# A nanobody against a restriction endonuclease-like domain

The target is a restriction endonuclease type II-like domain-containing protein from Micromonosporaceae.

Target sequence: MTDFQRAVHRRLTAAGLRAVPQFRIGNFKVDFMIATPDGRRLAVECDGDSYHGAEAFAHDLRRQAILERVGNCVFVRLRASVFHRDPDAAMRPVWERAEELGLIVTSRADT

Starting nanobody, numbered sequentially along the chain: QVQLVESGGGSVQAGGSLRLSCAASGSPVRYYRVGWYRQAPGKQRELVAAIRISGKTDYADFVKGRFTISRDNAKNTVYLQMNSLKPEDTAVYYCKAERTVLSGGPRYEAYWGQGTQVTVSS

Computed backbone of the complex, before any changes:
């Protein structure tokens, strides 16, 4: 695992989530998979800032679409540069998806 | 274990402002839902405002527009900015950190602070 992936993993663990690193779905791997109570998967991808053109980007979109359909995945992608600038802000979409998927239940908001 | 200490309470005239602080230790507070509650003498404790792990906020109907909850992760502290205070806001204010996590089996945690008095005089 890269230092970026290790930093993300520590935050997932500190939030109480049990993330499986390098999870395989068919011929694909996702950086972190977190099982949900209803059988869906939260997949967290730690993308480096290296980018090699439009073809690599299109391949990533096709891969994600396959994994969403076949692997029952909800994806969150994190960029290394965004995470290093403000890791708390970068992690917010992960927490948002985790709450929506029931992994972190908002306790009763007694208004 | 999370320990919470409220501060920033005091006496203020109606129309005034106070900022309450909920300083956390033991664990990072950003991984919890943190709520401010208040209890006036003879009344039940009631929710004032809450901030979720995602950063989304919830407010009781009676305080929307006057109070703002916020979180400073570097200081491990949650704030309640209270503006346009009224005598009916007089109460002991408590913070609570809680979460229910269902990854790897259900776990519930809840921690309360000791409270801070807010008194608003006419």

All structures and effects described here come from a prediction model, not from measurement, and real binding may differ.

## Contacts with the target's helices

Q: In the binder's CDR3, R99 hydrogen-bonds to the backbone of target A14. What does R99E do?

A: Predicted affinity falls sharply, and the variant has no reliable placement on the target. Glutamate cannot donate a hydrogen bond to a backbone carbonyl as arginine can, which may explain the loss.

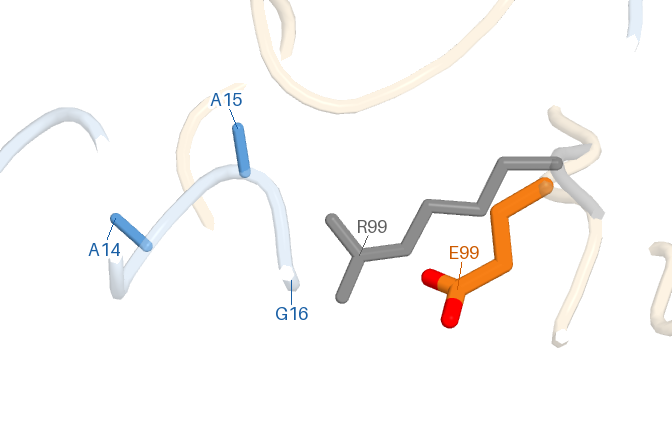
R99E overlaid on the parent's pose near target A14, A15 and G16, with the old side chain gray, the new one orange and target residues blue. Throughout, dashed lines are the polar contacts of just the one model drawn; the text counts only contacts that most of the models share.

Q: Binder Y31, in CDR1, rests against target A14, A15 and W95. How does Y31H fare?

A: It is predicted to bind far more weakly, and its position on the target becomes uncertain. The smaller, more polar histidine ring probably covers this nonpolar patch less well.

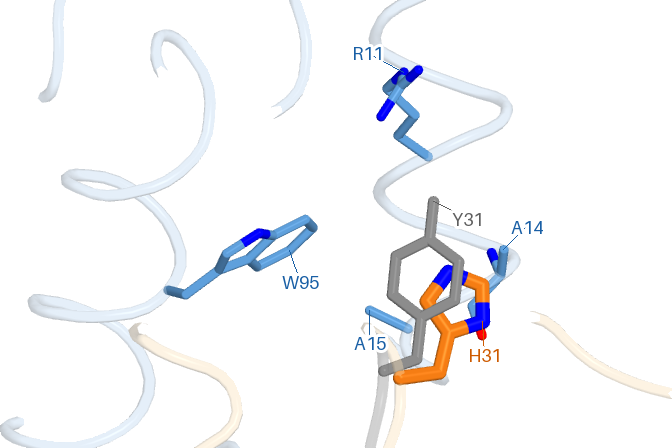
Y31H overlaid on the parent's pose, with target R11, A14, A15 and W95.

Q: Binder R52, in CDR2, lies against target E99 and T106. What follows from R52Y?

A: A large predicted loss, with no dependable pose. A flexible, positive side chain likely suits the acidic neighbor better than a rigid, neutral ring does.

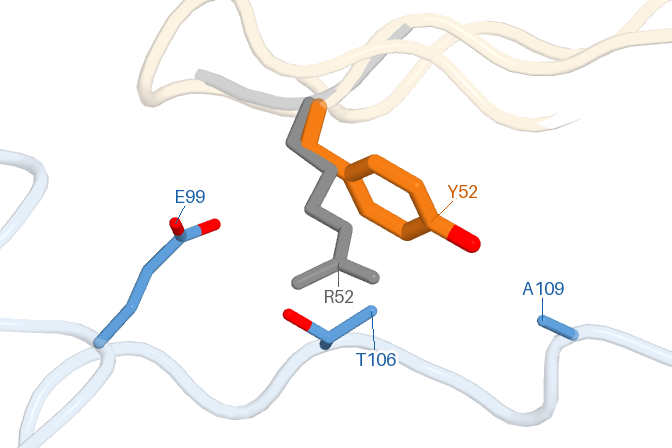
R52Y overlaid on the parent's pose, with target E99, T106 and A109.

Q: What if binder R99, with its bond to the backbone of target A14, is given an aromatic ring by R99Y?

A: This is predicted to be severely damaging, and no convincing complex forms in the model. Tyrosine can donate a hydrogen bond and adds no negative charge, so the position seems to need arginine's particular reach or positive charge.

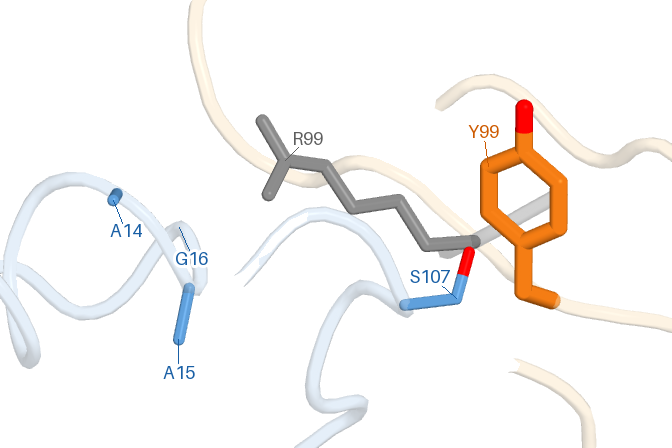
R99Y with target A14, A15, G16 and S107.

Q: Binder Y31 covers target A14, A15 and W95, R99 bonds to target A14, and T100 touches target V105 and pairs with its backbone. What do Y31T, R99L and T100I do together?

A: They are predicted to diminish binding greatly, leaving the pose unresolved. Losing either the aromatic ring or the arginine could account for this, so little can be said about T100I.

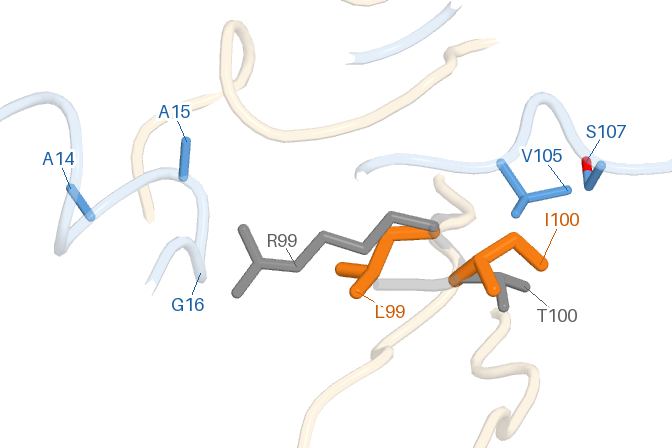
T100I and R99L overlaid on the parent's pose, with target A14, A15, G16 and V105.

Q: Binder S54, in CDR2, sits against target W95 and E96 and hydrogen-bonds to target E99. What is the effect of S54D?

A: Predicted affinity drops steeply, and the model cannot place the variant with confidence. Aspartate probably fails to replace serine's hydrogen bond and brings a negative charge close to the target's glutamates. The starting design remains the parent sequence.

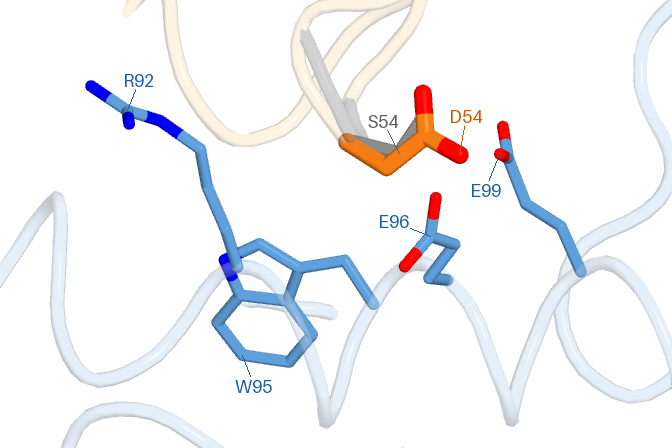
S54D overlaid on the parent's pose, with target R92, W95, E96 and E99.

## CDR3 and the target's loops

Q: Binder S103 touches target L17 and hydrogen-bonds to the backbone of target R18, while binder Y108 has no lasting contact. What comes of S103G with Y108H?

A: The pair is predicted to boost binding, and this variant becomes the parent sequence. Binder G103 makes backbone hydrogen bonds with target R18 and L103, while H108 stays clear of the target. Binder V101 now meets target L17, and binder G104 pairs with the backbone of target A35. Binder N73 no longer rests against target D88, and binder R107 loses its bond to target G16. Glycine may let the loop settle closer, though neither mutation is tested alone.

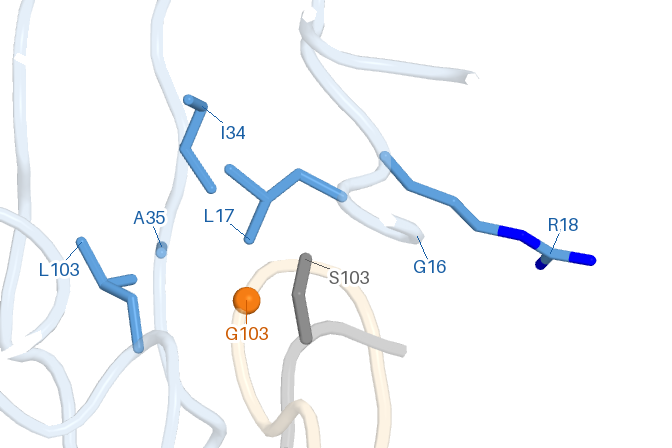
S103G with target G16, L17, R18, A35 and L103.

Q: Binder T100 lies along target V105, while binder Y32 and A110 have no persistent contacts. How does the combination of Y32F, T100Y and A110E perform?

A: It is predicted to bind more tightly, and all three mutations enter the parent sequence. Y100 rests on target V105 without the earlier backbone bond, and binder F32 and E110 make no lasting contact. Binder Y31 gains a hydrogen bond to target R11, while binder L47 leaves target D110. The ring at 100 may cover the valine better, but its share of the gain is unknown.

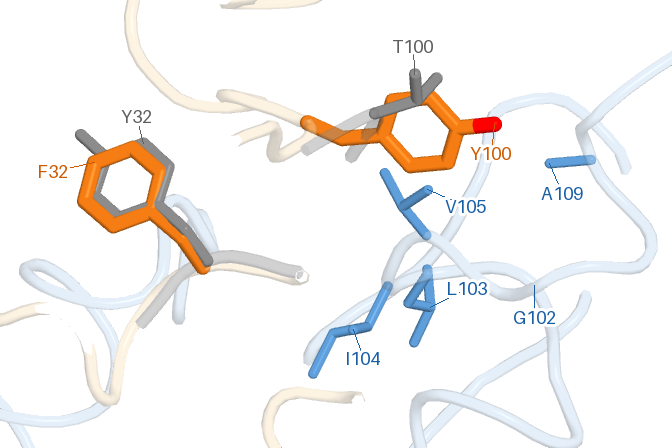
T100Y and Y32F with target L103, I104 and V105.

Q: In this parent, binder R33 forms a salt bridge with target D110, G55 has no regular partner, and L102 grazes target L103. What about R33H, G55N and L102I?

A: Predicted affinity falls, so the parent sequence is kept. Binder H33 lies against target V105, T106 and S107 and hydrogen-bonds to S107, and N55 brushes target R92. Binder I102 touches target L103 and pairs with the backbone of target G16 and R18. The lost salt bridge may outweigh these additions, although any of the mutations could be responsible.

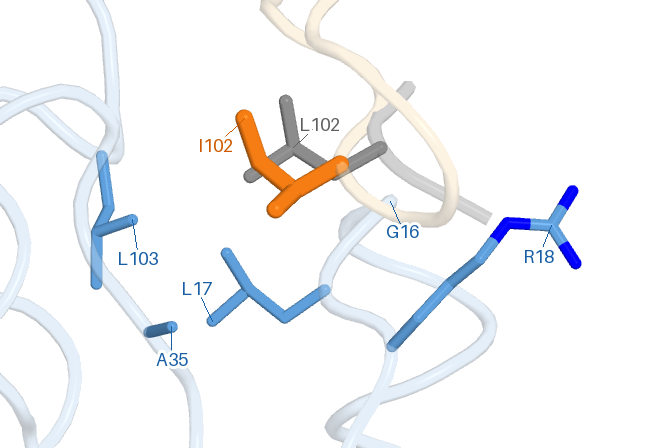
L102I with target G16, L17, R18 and L103.

Q: Binder R52 meets target E99 and T106, I53 touches target W95 and I104 and bonds through its backbone to target E99, and Y100 covers target V105. What happens with R52M, I53V and Y100W?

A: The predicted loss is large, and no trustworthy pose emerges. As with R52Y, removing the positive charge beside target E99 is a plausible cause. The smaller valine or bulkier tryptophan may also contribute.

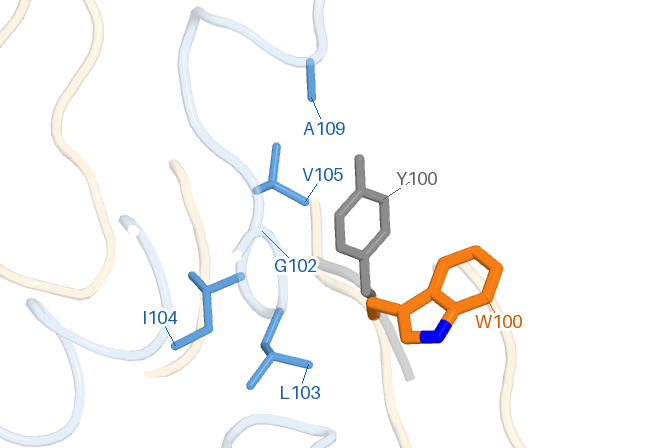
Y100W overlaid on the parent's pose, with target L103, I104 and V105.

## CDR1 and CDR2 around target W95

Q: Binder Y31 now bonds to target R11 as well as covering target A14, A15 and W95, and binder K56 leans on target E96. What do Y31W and K56L bring?

A: The variant is predicted to bind much more weakly and lacks a well-defined position. Tryptophan may be too large for the tyrosine's site, and leucine removes a positive charge beside a target glutamate.

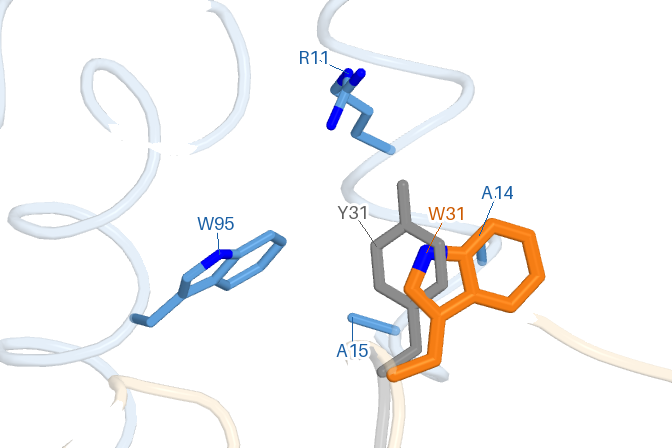
Y31W overlaid on the parent's pose, with target R11, A14, A15 and W95.

Q: And if Y31W, at that same helical patch, comes with Y100S, which replaces the binder ring lying on target V105?

A: Predicted affinity again falls a long way, with the pose in doubt. The shared Y31W is a suspect in both variants, but serine probably also leaves target V105 poorly covered.

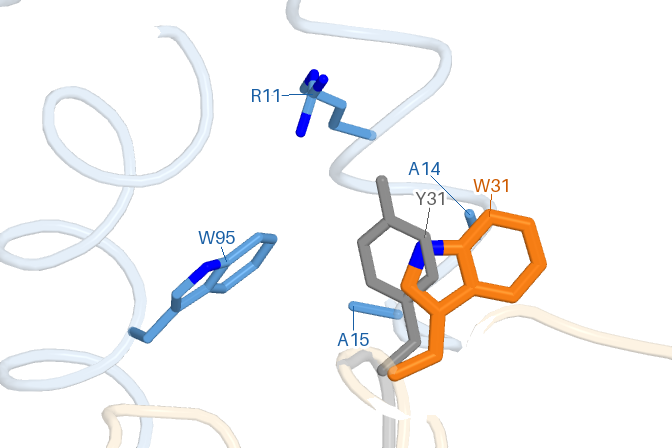
Y31W overlaid on the parent's pose, near target R11, A14, A15 and W95.

Q: Binder Y31 contacts target R11, A14, A15 and W95, G55 has no stable contact, and R99 bonds to target A14 and touches A15. What is the result of Y31E, G55E and R99S?

A: Together they are predicted to be highly damaging, and the model finds no secure placement. Glutamate likely suits the nonpolar patch poorly despite nearby target R11, and serine lacks arginine's reach. The effect of G55E cannot be separated.

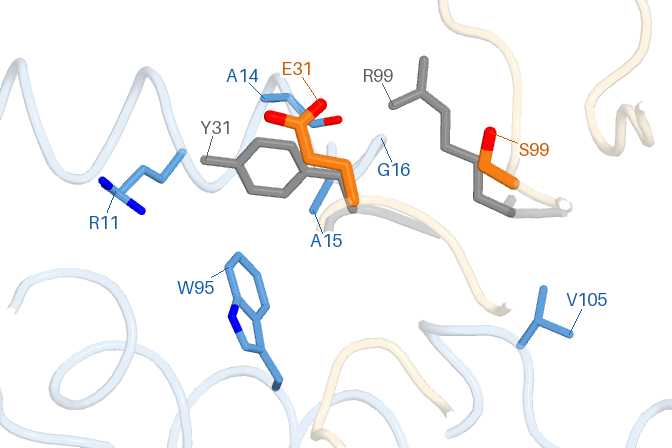
Y31E and R99S overlaid on the parent's pose, with target R11, A14, A15 and W95.

Q: Binder R52 touches target E99 and T106, S54 bonds to target E99 beside W95 and E96, and G103 now only skims target G16 and R18. How do R52N, S54F and G103F fare?

A: They give a major predicted loss and no credible pose. Asparagine removes the charge at 52, and the phenylalanines may crowd sites that held very small residues.

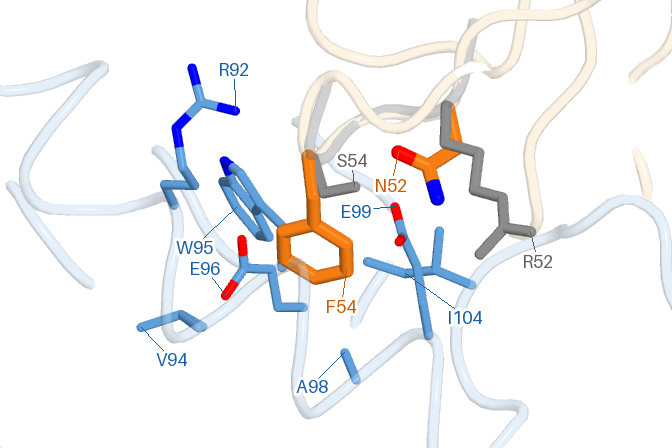
S54F and R52N overlaid on the parent's pose, with target W95, E96, E99 and I104.

Q: What does Y31M do alone, in place of the binder ring that bonds to target R11 and covers A14, A15 and W95?

A: It is predicted to diminish binding severely, and the placement is unreliable. Methionine is nonpolar, so that property alone seems insufficient. Tyrosine's size and flat shape, perhaps with its hydroxyl, probably matter.

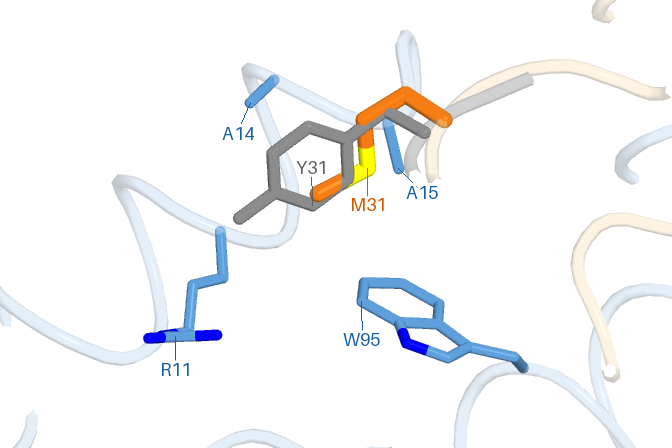
Y31M with target R11, A14, A15 and W95.

## Contacts around target V105

Q: Binder R33 pairs with target D110, S54 bonds to target E99, and Y100 lies on target V105. What do R33Y, S54I and Y100V do?

A: Predicted affinity falls markedly, although the variant still docks. Binder Y33 meets target V105, T106 and S107 and bonds to the S107 backbone. Binder I54 touches target W95 and E96, and V100 touches target L103 and V105. However, the salt bridge is gone, binder Y31 loses its bond to target R11, and binder positions 52 to 54 all lose their hold on target E99. The new contacts apparently cannot replace these polar ones.

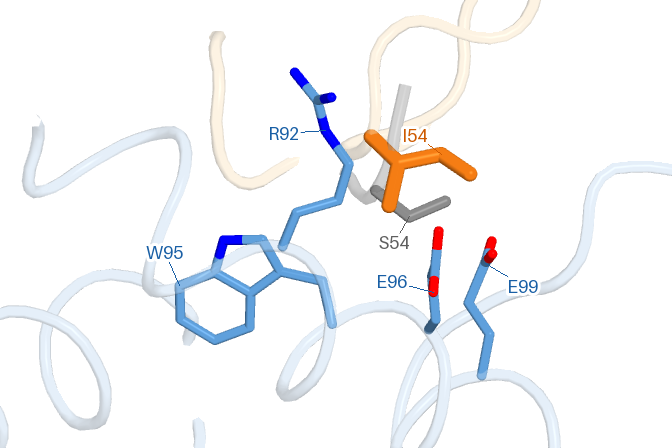
S54I with target R92, W95, E96 and E99.

Q: Binder H108, in CDR3, has no lasting contact with the target. What happens when H108Y restores the starting residue?

A: The mutation is predicted to be advantageous and is kept. Binder Y108 now rests against target R108, a contact it lacked in the starting design, and an aromatic ring is a plausible partner for arginine. Binder R33 gains a bond to the backbone of target T106, and binder L102 settles against target L103. Binder Y31 loses its bond to target R11, and binder V101 leaves target G16. The result suggests that the earlier gain came from S103G rather than Y108H.

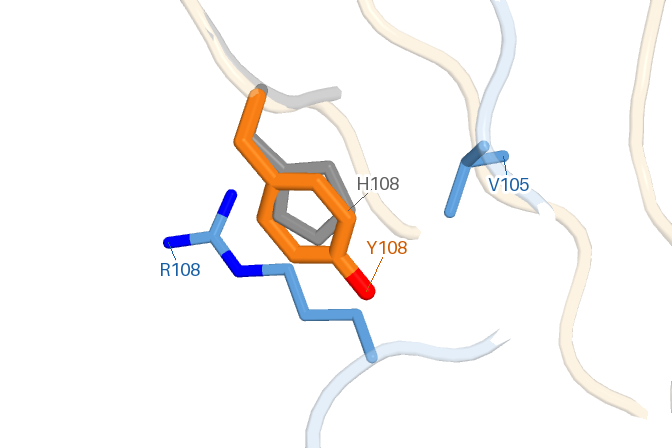
H108Y with target V105 and R108.

## The whole interface

The best design carries Y32F, T100Y, S103G and A110E. It has a confidently modelled interface and is predicted to bind far more tightly than the starting nanobody.

Final sequence: QVQLVESGGGSVQAGGSLRLSCAASGSPVRYFRVGWYRQAPGKQRELVAAIRISGKTDYADFVKGRFTISRDNAKNTVYLQMNSLKPEDTAVYYCKAERYVLGGGPRYEEYWGQGTQVTVSS

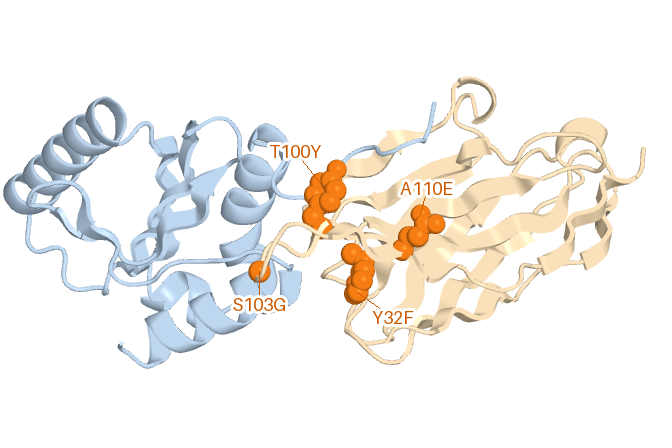
The final complex, with the target pale blue, the binder pale orange and side chains that differ from the start as orange spheres.

Along the target's helices, the predictions favor binder Y31 over target A14 and A15, and binder R99 bonded to the A14 backbone. Around target W95, E96 and E99, they favor the positive R52 and the small, hydrogen-bonding S54. Binder I53 supplies nonpolar contact there, and binder R30 forms a salt bridge with target D88, though neither is tested alone.

Along the target's loops, the predictions favor binder Y108 against target R108. With less certainty, because these positions change only in combinations, they favor binder Y100 over target I104 and V105, a flexible glycine at binder 103, and binder R33 paired with target D110.

They argue against replacing binder Y31, R52, S54 or R99, since every variant that does so shows a large predicted loss. In particular, they disfavor acidic side chains at binder 54 and 99, and trading salt bridges or the hydrogen bonds to target E99 for extra surface contact.